# Fitting a nanobody to a mixed surface on an IPExxxVDY family protein

A surface that mixes oily side chains with charges poses a chemical problem: a binder must cover the former without stranding the latter away from water. This site, on an IPExxxVDY family protein from a Bacteroidota bacterium, set leucine, valine and aromatic rings among amides, lysines and acids. All structures and binding effects here were predicted, not measured, and may be mistaken.

Target sequence: MRKTKFIVDHELEASVIGLVSTLKDYKLAWNINQVFKIDLFMQPELRIELVKDTDLSITNYLYSTEFQQIRLIKNKSNEANSGYLIPELVNFDFFIMISGENDLSSDDPVFDKMHTIKGINYFQLIDVSKLKSKDNFIF

Starting nanobody: QVQLQESGGGLVQAGGSLRLSCKASGIIFSLYVMTWYRQAPGKERELVALIATDGYELTVDSVKGRFTISRDNVQNTVYLEMNNLKPEDTAVYYCNAVDPELGLEYWGQGTQVTVSS

Predicted structure:
């Protein structure tokens, strides 16, 4: 039996913020970088195999330190007719994932900074515990 | 032909309640994420609540605790129960349906909700 280091195989250990935005991913990443003083950098697309002959190809950005990872992830696949990373949440264009020492609540001061990011029409902390697709956040 | 038909809007006093309905025809309703949006005069259309195919629900923070989304897959209908209504809730409310597998999207024509102070 293969054991997973930590609980990563079975539990998402990150806070997830859903974003509604009409911006291109690179403009959104730049705006986030300016407000949070971080350096989200484009990564190779996430390739996720779903039901046969259906693959997701998902744009993502990463900023990583010794203590924290922050990702910007597009919800809709770049492949035509491939669907969504999180199909329950089709209305959210992007997610910010924050893992490491920073657990978030809905009144966390980070949300004050979020309100200053240009091009975010709406954002919300997502309760992932009830999402059936939550394992799609584990890369 | 696909139709989404909203009903249940109207004029209500602040603090009052309304129940919106959106009946779908021409789709396999159980395969669609159903969403309520609203648009106030001079503002962009904004998300209010969604209910996914598996029953996962989300309401936006500004209406959390006051609005409840639900669906009846037998009647092909999504509902929005709106309680403790405020003048800020005045808008045209739109029903939206998305098939997340195929990316098909449909909109209703909207129903007016007006909350008087």
């Amino acid at each position: 039996m293969r054991k997973t280091k930590f609980i990563v195989d079975h539990e998402l250990e990150a806070s997830v913020i859903g974003l509604v935005s009409t911006l291109k991913d690179y403009k959104l990443a730049w705006n986030i970088n300016q407000v949070f003083k971080i350096d989200l950098f484009m990564q190779p697309e996430l390739r996720i195999e779903l039901v046969k002959d259906t693959d997701l190809s998902i744009t993502n950005y990463l900023y990583s330190t010794e203590f924290q990872q922050i990702r910007l992830i597009k919800n809709k696949s770049n492949e035509a007719n491939s669907g969504y990373l999180i199909p329950e949440l089709v209305n959210f264009d992007f997610f910010i994932m924050i893992s490491g020492e920073n657990d978030l609540s809905s009144d966390d001061p980070v949300f004050d900074k979020m309100h200053t990011i240009k091009g975010i029409n709406y954002f919300q902390l997502i309760d992932v515990s009830k999402l059936k697709s939550k394992d799609n956040f584990i890369f | 032909q696909v139709q989404l038909q909203e009903s249940g809007g109207g004029l209500v006093q602040a603090g009052g309640s309304l129940r919106l309905s959106c009946k779908a025809s021409g789709i396999i309703f159980s395969l669609y994420v159903m969403t309520w949006y609203r648009q106030a005069p001079g503002k962009e259309r904004e998300l209010v609540a969604l209910i996914a195919t598996d029953g996962y629900e989300l309401t936006v923070d500004s209406v959390k605790g006051r609005f409840t989304i639900s669906r009846d897959n037998v009647q092909n209908t999504v509902y929005l129960e709106m309680n403790n209504l405020k003048p800020e809730d005045t808008a045209v409310y739109y029903c939206n349906a998305v098939d997340p597998e195929l990316g098909l999207e449909y909109w209703g024509q909207g129903t007016q909700v007006t909350v008087s102070s």

Numbering runs sequentially along each chain, with no antibody scheme. Initially, the nanobody's CDR2 loop lay against target Glu88, Leu89 and the stretch from Gln124 to Lys132, while CDR1, CDR3 and the framework met target Pro87 and Val90 to Phe92. At each step, a script made substitutions in the parent sequence, the best nanobody so far.

## 1. p.Asp54Tyr/p.Asn96Pro

With these substitutions in CDR2 and CDR3, the modelled interface deteriorated sharply. Tyrosine replaced an acid beside target Glu88 and hydrogen-bonded to that residue and the Lys132 backbone. However, proline lost the faint contact with target Asn91, and binder Thr35 and Tyr56 lost their hydrogen bonds. Proline may have distorted the loop's base, though it was not tested alone.

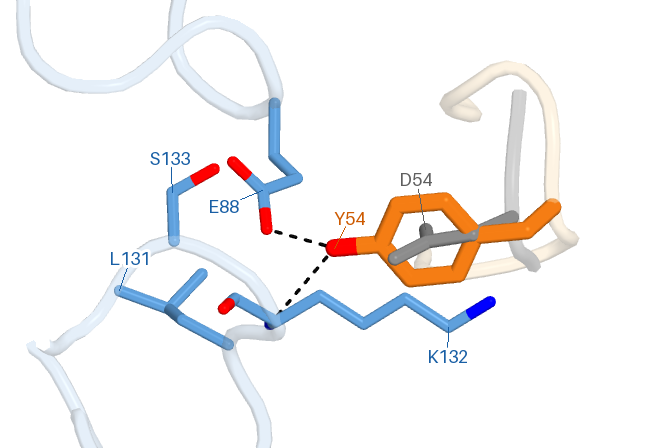
The p.Asp54Tyr substitution near target Glu88 and Lys132, with the old side chain gray, the new one orange and target residues blue. Each close-up shows one of several predicted models, with close polar atoms joined by dashes; the text goes by what most predictions agree on, which may be fewer bonds.

## 2. p.Leu50Val

Computed binding went up with this CDR2 substitution. Leucine had touched target Leu89 and Asn91; the shorter valine kept only Asn91, while binder Leu58 gained contact with Leu89. Trimming one side chain may have let its neighbor settle in. The variant became the parent sequence.

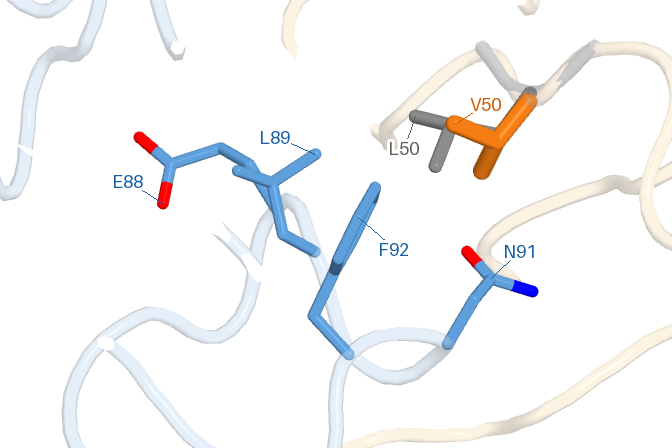
The p.Leu50Val substitution with target Glu88, Leu89, Asn91 and Phe92.

## 3. p.Tyr56Val/p.Glu101Ala

This pair sent computed binding steeply down, and the nanobody could not be placed reliably. In CDR2, Tyr56 had nestled among target Glu88, Leu89, Lys130 and Leu131, hydrogen-bonding to the Asp127 backbone. Valine has neither that reach nor a hydroxyl. Since Glu101 in CDR3 had no stable contact then, losing the tyrosine was the likelier cause.

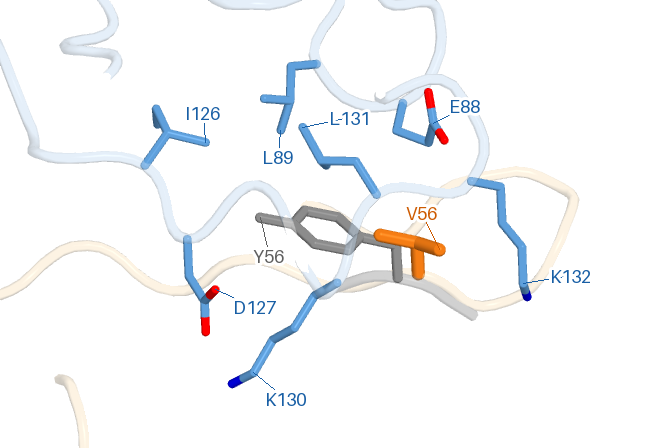
The p.Tyr56Val substitution with target Glu88, Leu89, Asp127, Lys130 and Leu131.

## 4. p.Thr35Ile/p.Pro100Thr

The modelled interface deteriorated badly, leaving the binding position uncertain. Thr35 in CDR1 had hydrogen-bonded to target Asn91, which isoleucine's side chain cannot do. Pro100 in CDR3 had rested against target Tyr84 and Pro87, and threonine lacks its rigid ring. Either loss could have mattered.

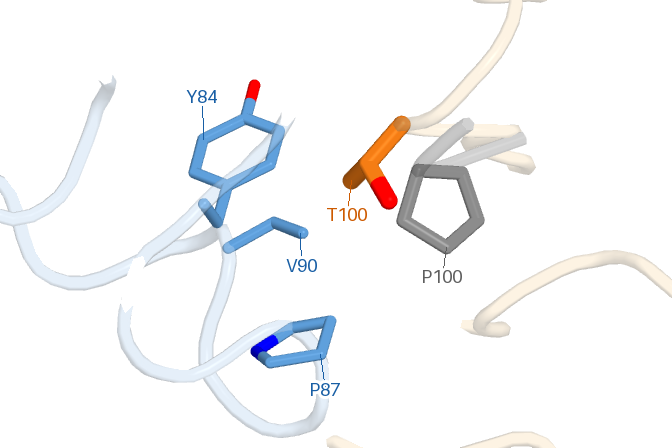
The p.Pro100Thr variant laid onto the earlier design's pose, with target Tyr84, Pro87 and Val90.

## 5. p.Asp54Thr/p.Gly103Asp

Together, these substitutions improved the modelled interface. Threonine touched target Glu88 and Lys132 without aspartate's repulsion from Glu88. In CDR3, where glycine had made no lasting contact, Asp103 formed a salt bridge with target Lys76 and a hydrogen bond to Tyr84. Both changes made electrostatic sense, and both were carried forward.

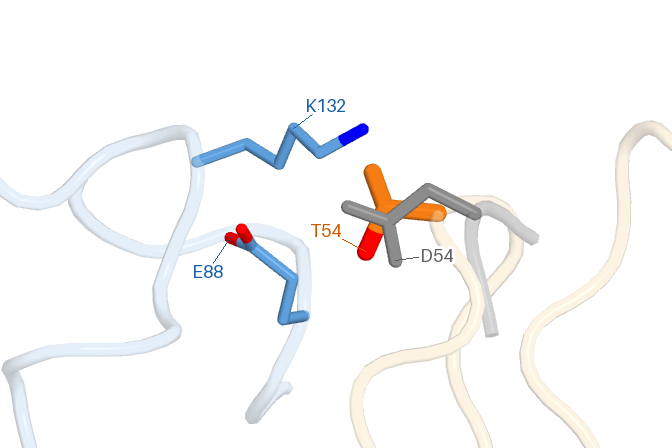
The p.Asp54Thr substitution between target Glu88 and Lys132.

## 6. p.Leu58Ile

Computed binding went down after this CDR2 swap. Isoleucine retained leucine's contacts with target Leu89 and Phe92 but not Gln124, and binder Thr59 and Asp61 also let go of Gln124. Branching closer to the backbone apparently suited this spot less well.

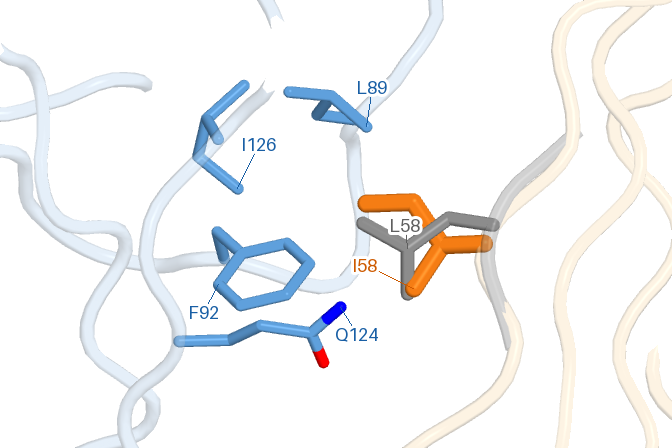
The p.Leu58Ile substitution with target Leu89, Phe92, Gln124 and Ile126.

## 7. p.Thr54Asp/p.Leu58Thr

A large drop in computed binding followed. Asp54 again put negative charge beside target Glu88, while the small, polar Thr58 gave up Leu89 and Phe92 and only grazed Gln124. Binder Tyr56 also lost its hydrogen bond, and Asp61 its contact with target Gln124. Repulsion and poorer hydrophobic cover probably combined.

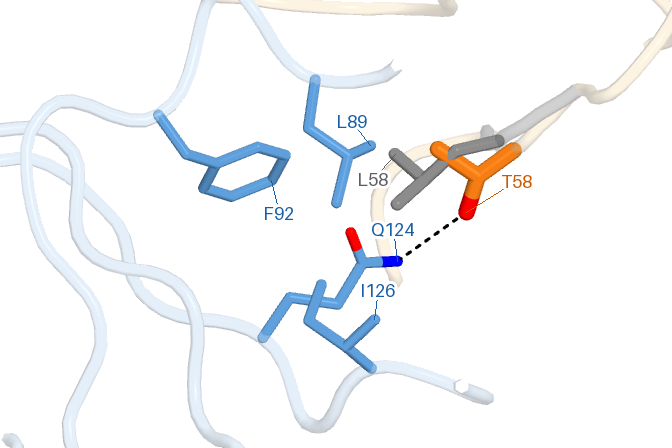
The p.Leu58Thr substitution with target Leu89, Phe92, Gln124 and Ile126.

## 8. p.Ile28Thr/p.Val33Asn

The modelled interface improved with this CDR1 pair. Position 28 had no persistent contact before or after. Position 33 exchanged a nonpolar contact with target Val90 for a hydrogen bond to the Pro87 backbone, plausibly the useful change, though it was not isolated. Binder Asp103 also took over from Pro100 in lying against target Tyr84. Both substitutions joined the parent sequence.

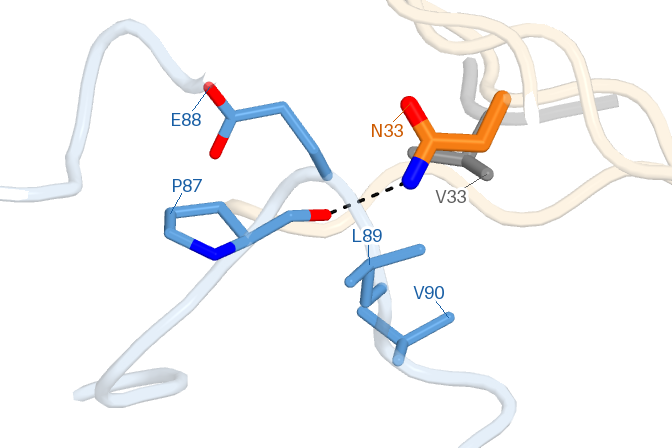
The p.Val33Asn substitution beside target Pro87, Glu88, Leu89 and Val90.

## 9. p.Tyr56Glu/p.Val98Tyr

Computed binding went far down, and the nanobody adopted a different pose. Glu56 left the tyrosine's niche for target Val90 and Asn91, while position 98 in CDR3 moved from target Val90 to Thr22. An acid would probably be unwelcome beside target Glu88, although the bulky Tyr98 could also have forced the shift.

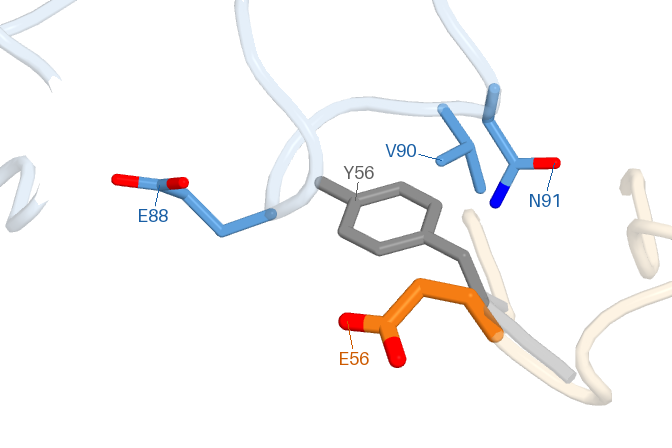
The p.Tyr56Glu substitution, with the old binder laid onto the new pose near target Glu88, Val90 and Asn91.

## 10. p.Val50Leu/p.Glu101Asp

This pair left computed binding essentially unchanged. Val50 by now only brushed target Glu88 and Asn91; leucine regained Leu89 as binder Leu58 lost it. Glu101 had acquired a salt bridge with target Lys52, which the shorter aspartate did not keep. Either the effects offset each other or both were small. The parent sequence stayed.

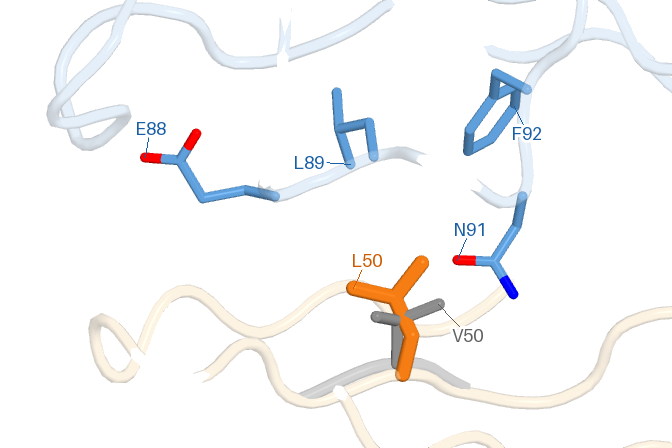
The p.Val50Leu substitution with target Glu88, Leu89, Asn91 and Phe92.

## 11. p.Leu58Trp/p.Asp103Glu

Here the modelled interface deteriorated greatly. Tryptophan kept target Leu89 and Phe92 but exchanged Gln124 for Asn91, and binder Leu47 lost Phe92, suggesting crowding. Glu103 preserved the salt bridge to target Lys76 but lost Tyr84. Keeping hydrophobicity and charge was seemingly not enough.

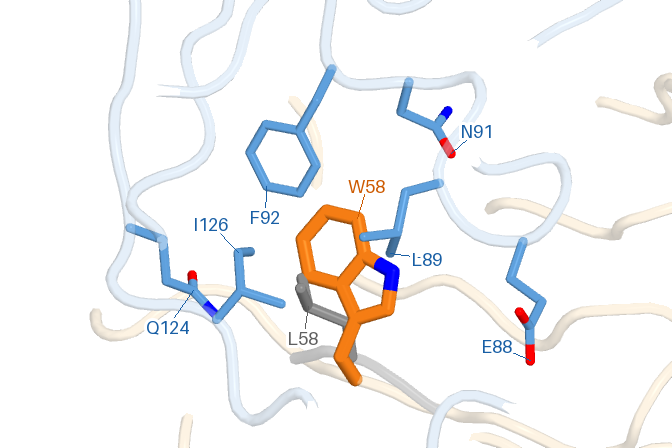
The p.Leu58Trp substitution with target Leu89, Asn91, Phe92 and Gln124.

## 12. p.Pro100Asp

On its own, this substitution drove computed binding sharply down. Proline had sat against target Pro87; aspartate merely skimmed Tyr84, Pro87 and Val90, and binder Asp103 no longer lay against the Tyr84 side chain. A charge probably suited this nonpolar patch poorly, and the loop may have lost rigidity.

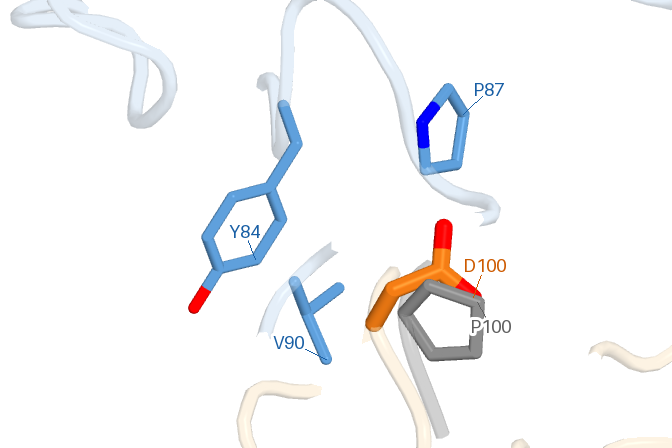
The p.Pro100Asp substitution with target Tyr84, Pro87 and Val90.

## 13. p.Val98Glu

The modelled interface deteriorated. Glutamate kept valine's contact with target Val90 and added a hydrogen bond to Tyr84, but binder Asp103 stopped nestling against that tyrosine. The new bond may not have repaid the cost of drawing a charge out of water.

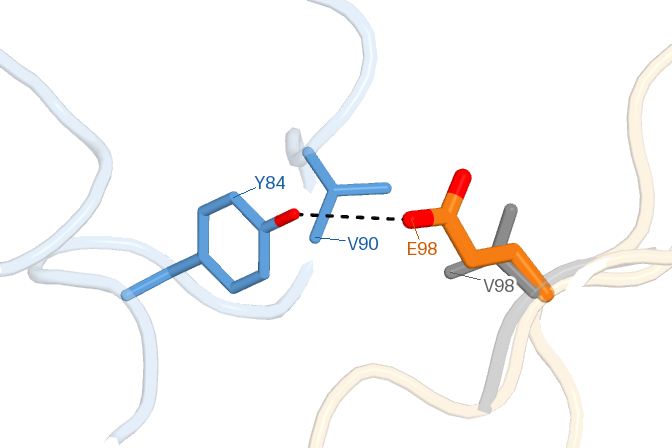
The p.Val98Glu substitution with target Tyr84 and Val90.

## 14. p.Tyr56Arg/p.Thr59Asn

Computed binding went down heavily with these CDR2 substitutions, and no trustworthy pose emerged. Arginine might have complemented target Glu88, but it replaced a ring that fitted against Leu89 and Leu131, near the positive Lys130. Binder Thr59 had bonded to target Gln124 through its backbone, which asparagine retains, so position 56 was the stronger suspect.

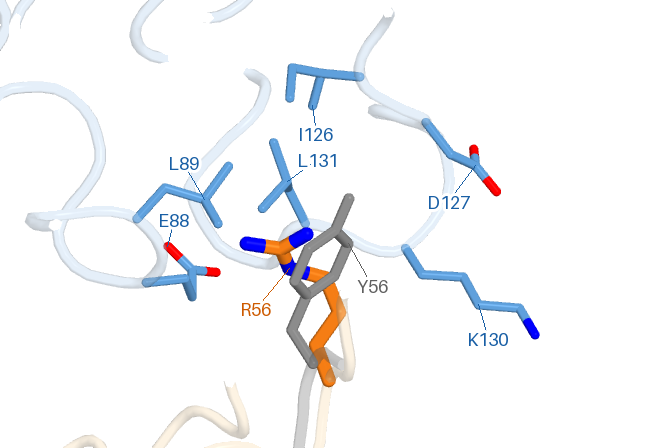
The p.Tyr56Arg variant laid onto the earlier design's pose, with target Glu88, Leu89, Asp127, Lys130 and Leu131.

## 15. p.Leu58Arg/p.Asp103Ile

The modelled interface deteriorated severely, with no dependable placement of the nanobody. Arginine brought charge where leucine had covered target Leu89 and Phe92, and isoleucine removed the carboxylate that had engaged target Lys76 and Tyr84. Either mismatch might have sufficed.

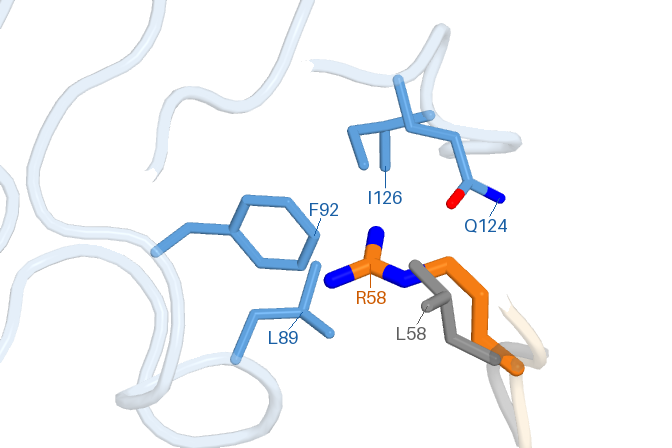
The p.Leu58Arg variant laid onto the earlier design's pose, with target Leu89, Phe92, Gln124 and Ile126.

## 16. p.Asn33Val/p.Pro100Leu

These substitutions brought computed binding a long way down. Val33 traded the hydrogen bond to target Pro87 for contact with Val90. Leu100 spread beyond Pro87 onto Tyr84 and Val90, while binder Val98 and Asp103 lost nonpolar contacts with those residues. Leucine may have displaced its neighbors, but its share of the drop was unclear.

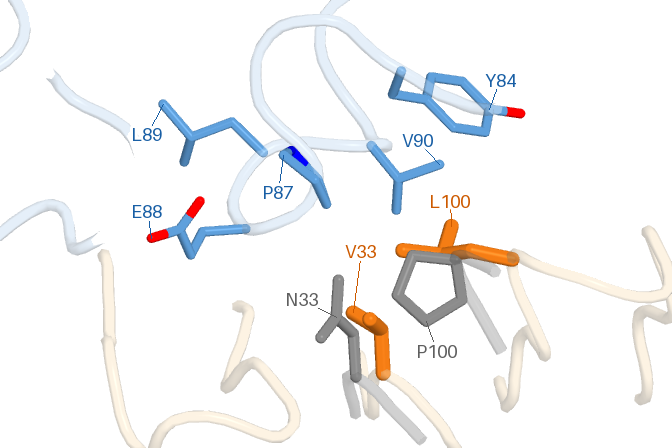
The p.Asn33Val/p.Pro100Leu substitutions with target Tyr84, Pro87 and Val90.

## 17. p.Thr35Lys/p.Asp103Thr

Computed binding went down drastically, and the nanobody's position could not be resolved. A long, charged lysine replaced the compact hydrogen-bond partner of target Asn91, while the neutral Thr103 could form no salt bridge with target Lys76. Their effects could not be separated.

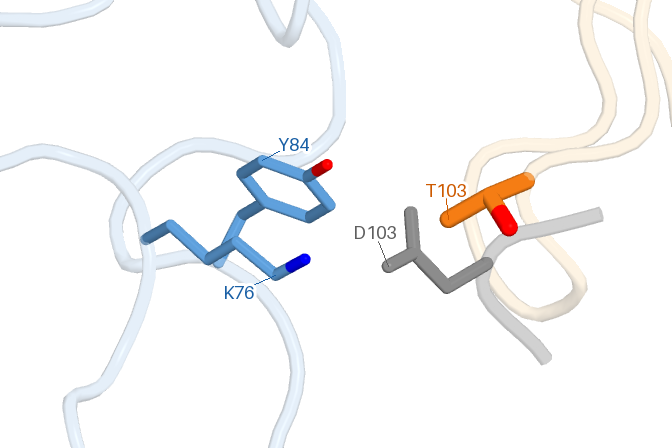
The p.Asp103Thr substitution with target Lys76 and Tyr84.

## What the predictions favor

The best design came from step 8 and carried p.Ile28Thr/p.Val33Asn/p.Leu50Val/p.Asp54Thr/p.Gly103Asp. Its predicted binding was far better than the starting nanobody's, and its interface was modelled with confidence.

Final nanobody: QVQLQESGGGLVQAGGSLRLSCKASGITFSLYNMTWYRQAPGKERELVAVIATTGYELTVDSVKGRFTISRDNVQNTVYLEMNNLKPEDTAVYYCNAVDPELDLEYWGQGTQVTVSS

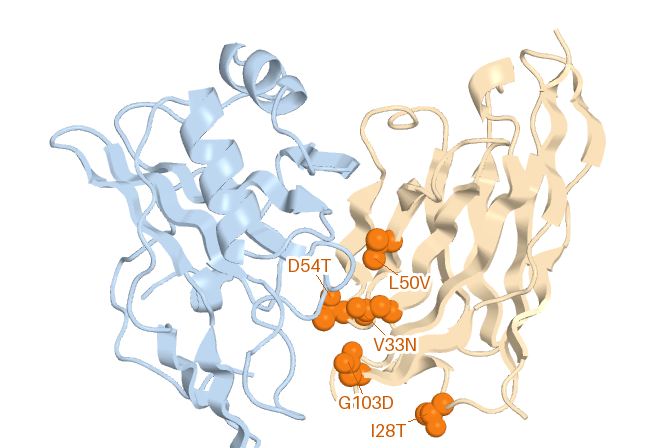
The whole final complex, with the target pale blue, the binder pale orange and side chains that differ from the start as orange spheres.

The predictions favored closely fitted nonpolar contacts: binder Tyr56 between target Leu89 and Leu131, Leu58 across Leu89, Phe92 and Gln124, Val98 against Val90, and Pro100 against Pro87. Single substitutions supported the last three; Tyr56 was only replaced in pairs, always at a large predicted cost. Valine was preferred at binder position 50, though leucine was tolerated later alongside another change.

Around these contacts, the favored binder had compact polar groups: Asn33 for the target's Pro87 backbone, Thr35 with framework Tyr37 for Asn91, neutral Thr54 beside Glu88, and Asp103 for Lys76 and Tyr84. This evidence came from paired substitutions, so individual credit remained uncertain.

The predictions argued against an acid at binder positions 54, 98 or 100, against reshaping Leu58 or removing the Tyr56 ring, and against gaining a contact by dislodging a neighbor's.